Substitutions in a minibinder for a retrotransposon gag domain-containing protein

The target was a retrotransposon gag domain-containing protein from Rotaria.

Target sequence: MKKIAEFSGEADEIDIDEWIFHLNNLFSLMKLKDETRIIETMGKLTGPALRWYQENLRSFINWNDTEKALRDRFKEFTSDSQLMQEFFNIHQEENQSVISFYENVIRKYRKSQQFITEQQVITVLQNGVKNSLK

Starting binder sequence: MSPRDKLALIPLLFDTFGEVVGRFTLGEERYHLSEILAFMSDPNPTREDAERIVRGMREQAAAN

In silico complex, binder last:
Amino acid sequence: MKKIAEFSGEADEIDIDEWIFHLNNLFSLMKLKDETRIIETMGKLTGPALRWYQENLRSFINWNDTEKALRDRFKEFTSDSQLMQEFFNIHQEENQSVISFYENVIRKYRKSQQFITEQQVITVLQNGVKNSLK
Amino acid sequence: MSPRDKLALIPLLFDTFGEVVGRFTLGEERYHLSEILAFMSDPNPTREDAERIVRGMREQAAAN
């Protein structure tokens, strides 16, 4: 069976839904339990995606919730209206490092195909950082 | 500088911070992050401002 490519969460990468589809096929073939799926997924991640996954590892209880979290984090926007709403609401989460927050904002900006302006990116970075860091 | 030029420098700041933050105390982490946030809030920053911030982070990490 072919090895699944590592997922980094960078803008040039395979779609998250497509990547999860391949991952689920492998897990089903191997009949892995949820706990093992969560751990094995970490071994398939690199860069920003791995950093984010490690930060959230304690919150992952079952595979269904874990794959939803992966999709929510890395899914591309589906319309211009939805993209603007979701982009301007990006905030650093309670358990999220500032670097993981920054990487998420930049990733979504790069995938916007210049729909989002540079000043808008700077504004989201300024406003989205946790108040405790300001 | 333009928002485009400013945004081009922001990855340098955050990438450097991510590279070296593991060597910082909590106080140093907050200080250097505050410098990055100040750069983002400055309506007319310079490239030299960004380079100074990067240099400060790397010097702190090297001293630690």
């Amino acid at each position: 069976m072919k090895k699944i490519a590592e997922f980094s969460g960078e803008a040039d990468e395979i779609d998250i839904d497509e990547w999860i589809f391949h991952l689920n096929n492998l897990f089903s073939l191997m009949k892995l339990k949820d706990e093992t799926r969560i751990i094995e997924t970490m071994g398939k991640l690199t860069g920003p995606a791995l950093r984010w996954y490690q930060e959230n590892l304690r919150s992952f209880i079952n595979w269904n919730d874990t794959e939803k979290a992966l999709r929510d984090r890395f899914k591309e926007f589906t319309s211009d209206s939805q993209l603007m709403q979701e982009f301007f609401n990006i905030h650093q989460e309670e358990n999220q490092s500032v670097i993981s927050f920054y990487e998420n904002v930049i990733r979504k900006y790069r995938k916007s195909q210049q729909f989002i302006t540079e000043q808008q990116v700077i504004t989201v970075l300024q406003n989205g950082v946790k108040n405790s860091l300001k | 500088m333009s928002p485009r030029d400013k945004l081009a420098l922001i990855p340098l700041l955050f990438d450097t911070f991510g590279e070296v933050v593991g060597r910082f105390t909590l106080g140093e982490e907050r200080y250097h992050l505050s410098e990055i946030l100040a750069f983002m809030s400055d309506p007319n920053p310079t490239r030299e401002d960004a380079e100074r911030i990067v240099r400060g982070m790397r010097e702190q990490a090297a001293a630690n």

All structures and outcomes described here were computed predictions, and none was measured in an experiment.

The first step took the starting binder as its template and changed arginine 4 to asparagine. The predicted effect was negative. Arg4, early in the binder's first helix, had rested against target Glu118, whereas the variant could not be placed with confidence. A long, positive side chain may have suited that acidic neighbour better than a short amide, and arginine was kept.

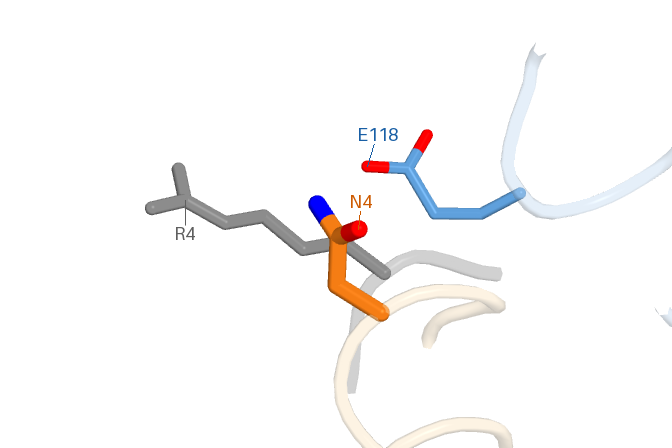
Arginine 4 to asparagine near target Glu118, with the old side chain in gray, the new one in orange and the target in blue. Each close-up shows one of several predicted models, with close polar atoms joined by dashes; the text goes by what most predictions agree on, which may be fewer bonds.

The second step combined proline 3 to alanine, isoleucine 10 to threonine, proline 11 to methionine and phenylalanine 17 to isoleucine, all in the first helix. The set was predicted to be strongly advantageous and became the template. Pro11 had only grazed target Tyr102, but Met11 packed against Tyr102 and Ile106 and formed a hydrogen bond from its backbone to the tyrosine. The binder's unchanged Asp15 also gained a hydrogen bond to Tyr102.

The other substitutions reduced contact. Ala3 kept target Gln119 but lost Glu118, Thr10 exchanged packing on target Ile122 for a light touch on Leu125, and Ile17 only brushed target Ile99, where phenylalanine had covered Val98 and Ile99. Replacing a mid-helix proline with a flexible, helix-favoring hydrophobic residue was a plausible source of the gain, although this step did not separate the four substitutions.

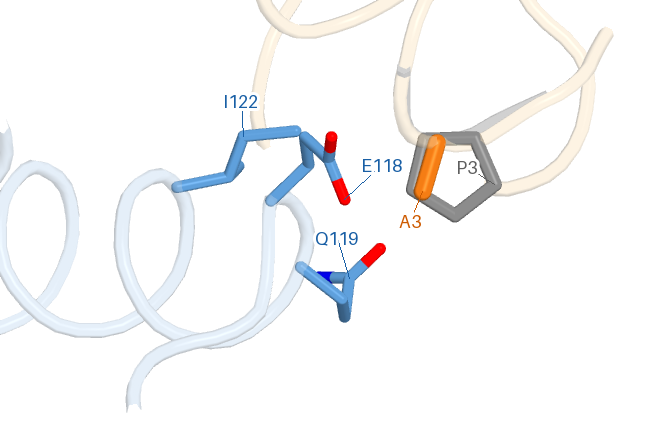
Proline 3 to alanine, with target Glu118, Gln119 and Ile122.

On the new template, arginine 4 to tyrosine was predicted to be tolerated, with no clear gain or loss. Tyr4 lay against target Glu118 as arginine had, which suggested that a large side chain could serve here without a positive charge. The template retained Arg4.

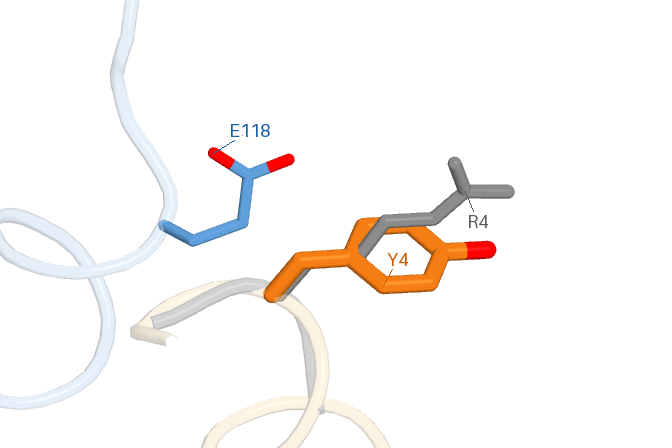
Arginine 4 to tyrosine, beside target Glu118.

For methionine 11 to threonine, the predicted effect was strongly negative. Thr11 scarcely reached target Tyr102 and Ile106, and the backbone hydrogen bond to Tyr102 disappeared. Threonine, being short and branched near the backbone, probably could not fill the space that methionine had occupied.

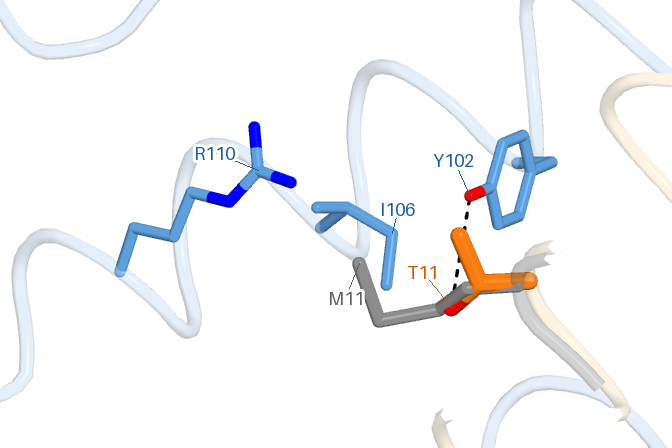
Methionine 11 to threonine, with target Tyr102, Ile106 and Arg110.

Changing leucine 7 to histidine was predicted to be severely damaging. Leu7, in the first helix, had nestled among target Tyr109, Glu118, Val121 and Ile122, and the variant gave no reliable complex. A flat, polar ring seemed a poor match for this largely hydrophobic pocket.

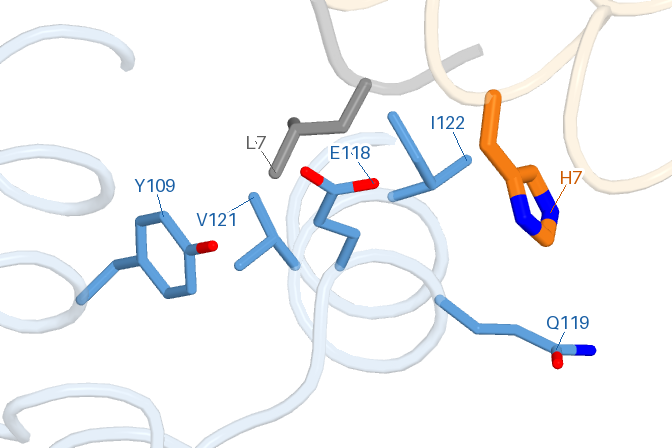
Leucine 7 to histidine, with target Tyr109, Glu118, Val121 and Ile122.

The next step, methionine 11 to tryptophan, had a strongly negative predicted effect. Methionine had fitted against target Tyr102 and Ile106, but with tryptophan the binder's position was uncertain. The rigid indole may have been too bulky, which, together with the threonine result, pointed to a site sensitive to size and shape.

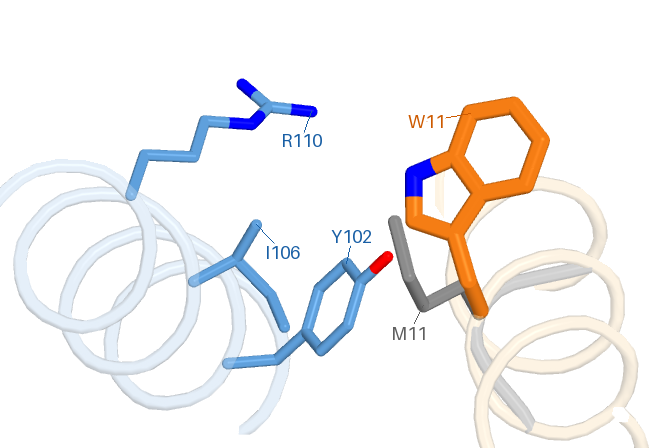
Methionine 11 to tryptophan, overlaid on the template pose near target Tyr102, Ile106 and Arg110.

Lysine 6 to alanine, phenylalanine 14 to serine, arginine 30 to lysine and leucine 37 to valine were together predicted to be highly damaging. In the first helix, Lys6 had leaned on target Ile122 and Phe14 on target Tyr102. In the second, Arg30 had hydrogen-bonded to the backbone of target Ser132, and Leu37 had met target Val129 and Lys134. No dependable arrangement emerged, perhaps because side chains on both helices were shortened at once.

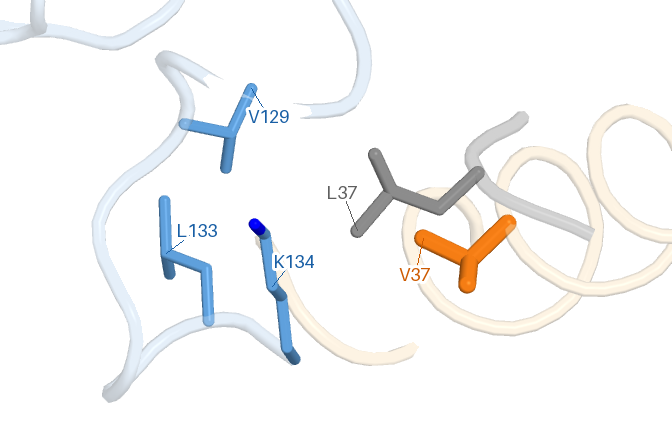
Leucine 37 to valine, overlaid on the template pose near target Val129, Leu133 and Lys134.

Another step joined leucine 7 to asparagine, threonine 10 to serine, phenylalanine 14 to tyrosine and isoleucine 17 to valine. Its predicted effect was strongly negative, and the variant's contacts could not be assigned. Thr10 and Ile17 had made only marginal contact, so a polar amide in the Leu7 pocket or an added hydroxyl near target Tyr102 seemed the likelier cause, though neither was isolated.

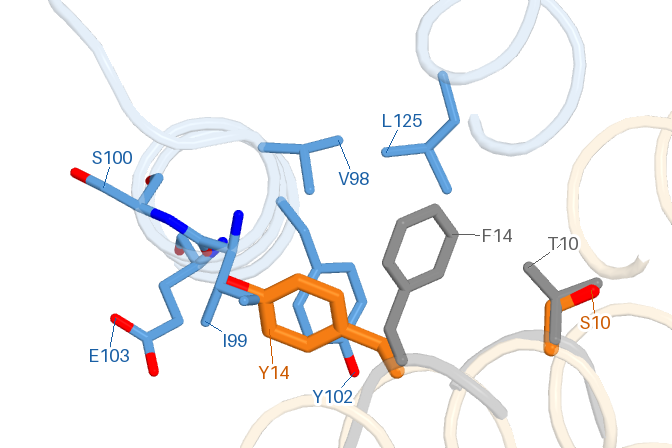
Phenylalanine 14 to tyrosine and threonine 10 to serine, overlaid on the template pose near target Val98, Ile99, Tyr102 and Leu125.

The combination of alanine 3 to tryptophan, methionine 11 to phenylalanine, aspartate 15 to tyrosine and glycine 18 to methionine was predicted to be severely damaging. Met11 and Asp15 had both packed on and hydrogen-bonded to target Tyr102, while Ala3 had met target Gln119 and Gly18 had skimmed target Ile99. Every replacement was larger, and crowding along the first helix may explain why no convincing complex was modelled.

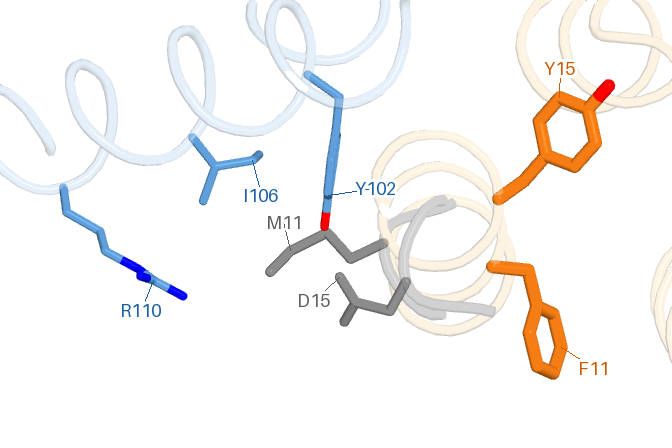
Methionine 11 to phenylalanine and aspartate 15 to tyrosine, overlaid on the template pose near target Tyr102, Ile106 and Arg110.

In the second helix, leucine 37 to methionine had a neutral predicted effect. Met37 preserved the packing on target Val129 and Lys134 and also reached Gln126, but binder Arg30 lost its hydrogen bond to the backbone of target Ser132. The gain and loss may have offset each other, and Leu37 stayed in the template.

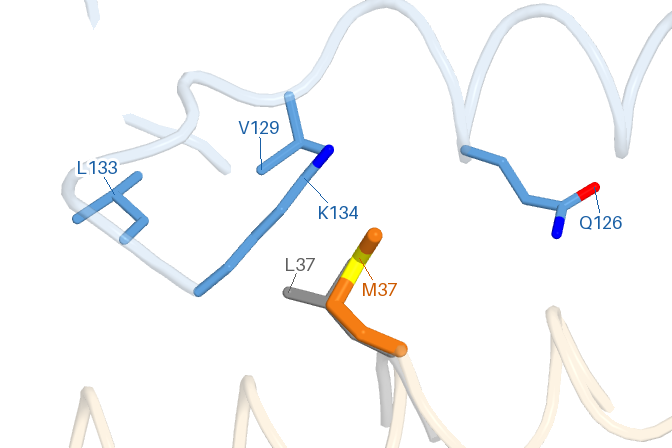
Leucine 37 to methionine, with target Gln126, Val129, Leu133 and Lys134.

When alanine 3 to glutamate, lysine 6 to glutamate, phenylalanine 14 to lysine and isoleucine 17 to valine were applied together, the predicted effect was strongly negative. The old residues had faced target Gln119, Ile122, Tyr102 and Ile99, respectively, and the new ones could not be located reliably. Possible reasons included burial of a charge at position 14 and repulsion between the added glutamates and target Glu118.

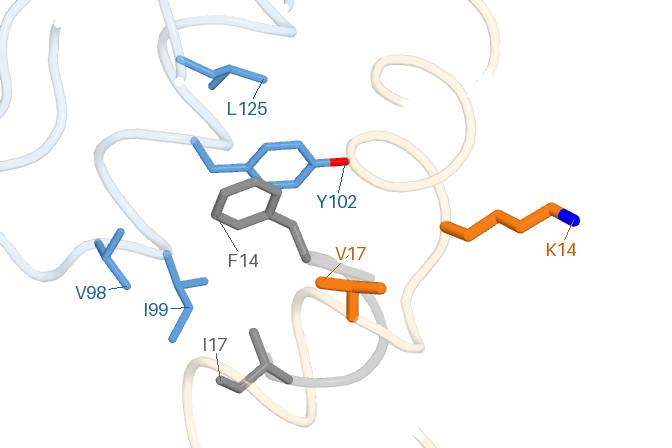
Phenylalanine 14 to lysine and isoleucine 17 to valine, overlaid on the template pose near target Val98, Ile99, Tyr102 and Leu125.

Alanine 3 to lysine, leucine 7 to aspartate, threonine 10 to phenylalanine and methionine 40 to asparagine made up the next step, which was predicted to be highly damaging. Met40, in the second helix, had covered target Ile122, Leu125 and Gln126, with its backbone hydrogen-bonded to Gln126. The variant had no well-defined placement. Short polar groups at positions 7 and 40 probably removed hydrophobic cover around target Ile122, although the other substitutions could also have contributed.

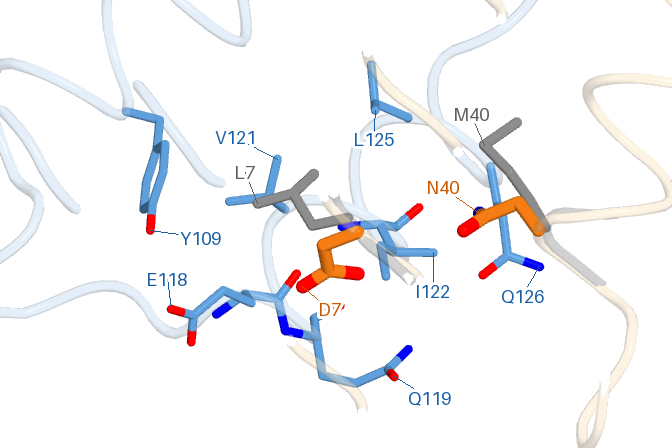
Leucine 7 to aspartate and methionine 40 to asparagine, overlaid on the template pose near target Tyr109, Ile122, Leu125 and Gln126.

For lysine 6 to tyrosine, phenylalanine 14 to tyrosine, glycine 18 to methionine and methionine 40 to glutamine, the joint predicted effect was strongly negative. The complex was too uncertain to show what replaced the old contacts. Glutamine has roughly the length of methionine, but its amide may have been ill suited to target Ile122 and Leu125, and the other three positions all gained bulk.

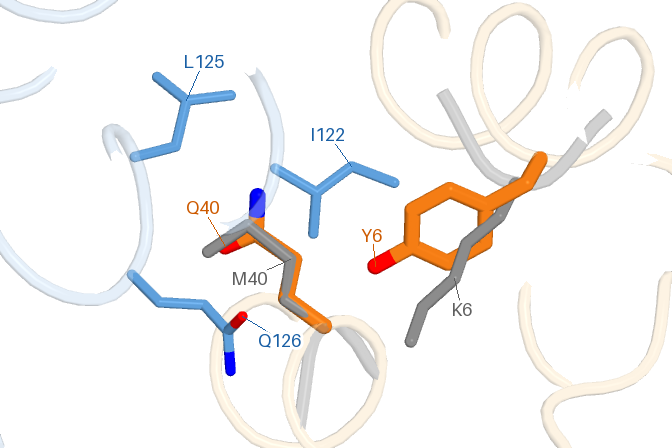
Methionine 40 to glutamine and lysine 6 to tyrosine, overlaid on the template pose near target Ile122, Leu125 and Gln126.

Leucine 7 to tyrosine, made alone, was predicted to be severely damaging. Tyr7 still met target Tyr109, Glu118 and Val121, but it reached Ile106 in place of Ile122, and binder Ala3 lost its contact with target Gln119. The larger ring apparently sat differently in the pocket, and touching a new neighbour did not make up for the loss of leucine's fit.

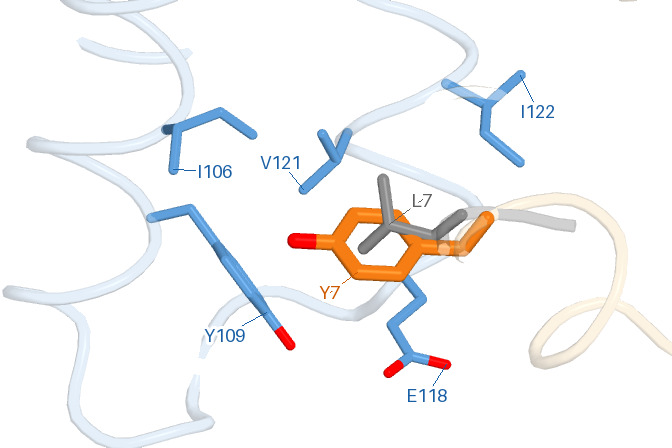
Leucine 7 to tyrosine, with target Ile106, Tyr109, Glu118, Val121 and Ile122.

A step comprising arginine 4 to lysine, phenylalanine 14 to tryptophan, leucine 33 to methionine and leucine 37 to phenylalanine had a negative predicted effect. Lys4 stayed on target Glu118, and Trp14 reached target Val98 as well as Tyr102. In the second helix, however, Met33 kept target Val98 but lost Leu133, and Phe37 kept target Val129 but lost Lys134. Binder Met11 no longer packed on Tyr102, and the hydrogen bond from binder Arg30 to target Ser132 was gone. Even chemically similar replacements thus appeared able to unsettle nearby contacts.

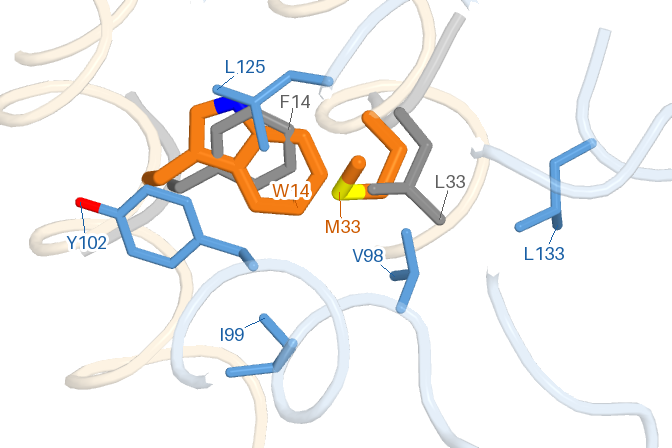
Phenylalanine 14 to tryptophan and leucine 33 to methionine, with target Val98, Ile99, Tyr102, Leu125 and Leu133.

Taken together, leucine 7 to lysine, methionine 11 to threonine, arginine 30 to glutamate and leucine 33 to tryptophan were predicted to be highly damaging. No trustworthy arrangement was obtained. Thr11 had already been very costly alone. In addition, Lys7 would have brought a charge toward target Val121 and Ile122, Glu30 could not donate arginine's hydrogen bond, and Trp33 may have crowded target Val98 and Leu133.

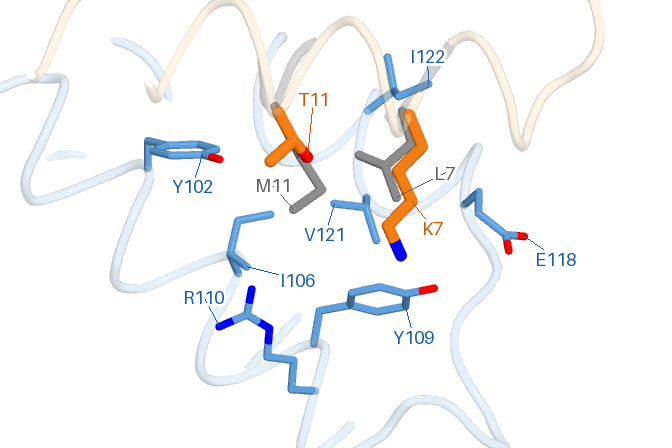
Leucine 7 to lysine and methionine 11 to threonine, overlaid on the template pose near target Tyr102, Ile106, Tyr109 and Ile122.

The following step introduced alanine 3 to glutamine, lysine 6 to methionine, leucine 7 to valine and valine 21 to glycine. The predicted effect was strongly negative, with the binder's placement unresolved. Val7 may have been too short for the pocket beside target Tyr109. Val21 had only grazed target Ile99, but glycine there could have loosened the first helix.

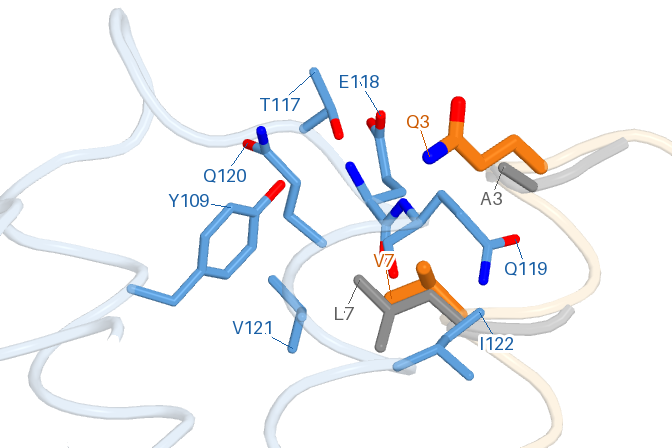
Leucine 7 to valine and alanine 3 to glutamine, overlaid on the template pose near target Tyr109, Glu118, Gln119 and Ile122.

Alanine 3 to histidine, arginine 4 to tyrosine, threonine 10 to arginine and leucine 37 to tryptophan were jointly predicted to be severely damaging. No reliable contacts could be read from the variant. Since Tyr4 had been tolerated alone, suspicion fell on the others, particularly a long, charged Arg10 near target Leu125 and a bulky Trp37 near target Val129.

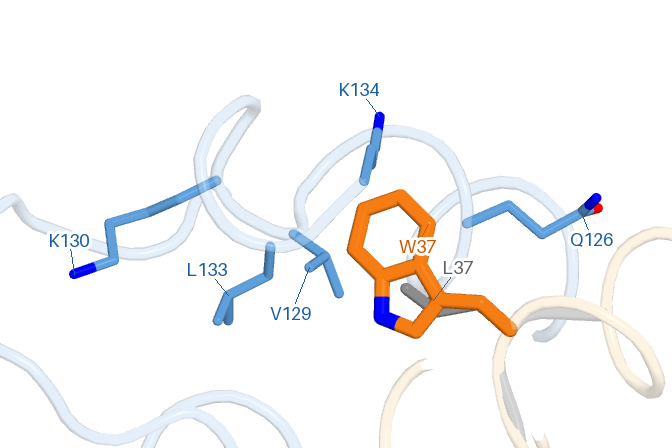
Leucine 37 to tryptophan, overlaid on the template pose near target Gln126, Val129, Lys130, Leu133 and Lys134.

Isoleucine 17 to phenylalanine, a return to the starting residue, was predicted to be advantageous and was carried into the template. Where isoleucine had only brushed target Ile99, the ring packed on both Val98 and Ile99. Binder Phe14 gained target Leu125 and Val129, and binder Arg30 moved its hydrogen bond from the backbone of target Ser132 to that of Leu133. Binder Ala3 and Leu37 lost target Gln119 and Val129, respectively, but fuller hydrophobic packing seemed to outweigh those losses.

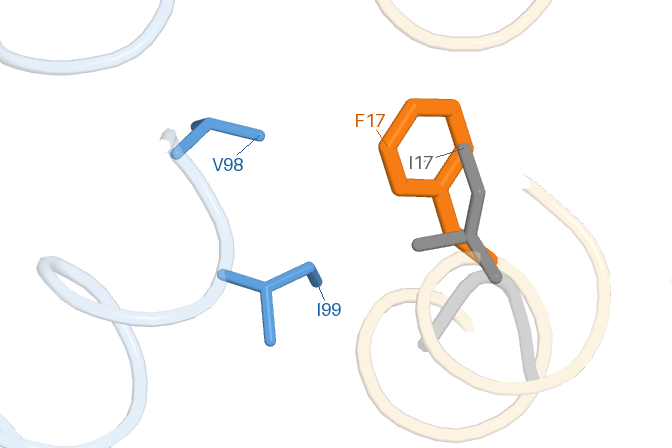
Isoleucine 17 to phenylalanine, with target Val98 and Ile99.

This variant was the best of the series and was predicted to be far better than the starting binder. It differed from the start by proline 3 to alanine, isoleucine 10 to threonine and proline 11 to methionine.

Final binder sequence: MSARDKLALTMLLFDTFGEVVGRFTLGEERYHLSEILAFMSDPNPTREDAERIVRGMREQAAAN

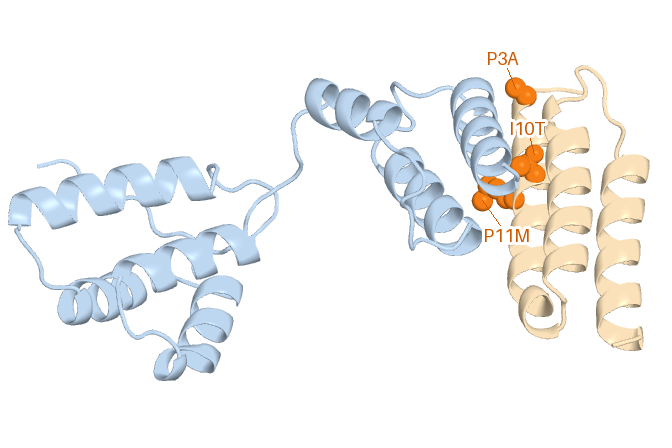
The whole final complex, with the target in pale blue, the binder in pale orange and the side chains that differ from the start as orange spheres.

Overall, the predictions favored closely fitted hydrophobic side chains along the binder's first helix. These were leucine at position 7 for the pocket of target Tyr109, Glu118, Val121 and Ile122, methionine at 11 for target Tyr102 and Ile106, and phenylalanine at 17 for target Val98 and Ile99. Single substitutions supported each of these preferences. Position 4, beside target Glu118, accepted arginine or tyrosine, while asparagine fared worse.

The remaining preferences rested mainly on modelled contacts and combined substitutions, and were less certain. Binder Phe14, Leu33 and Met40 covered further hydrophobic surface, Lys6 lay on target Ile122, and position 37 accepted leucine or methionine. Hydrogen bonds joined binder Asp15 to target Tyr102, Arg30 to the backbone of target Leu133, and Ser41 to target Gln126. The predictions disfavored polar or aromatic replacements at position 7, a short branched residue or a bulky ring at 11, and most sets of substitutions that changed the size or polarity of several packed positions at once.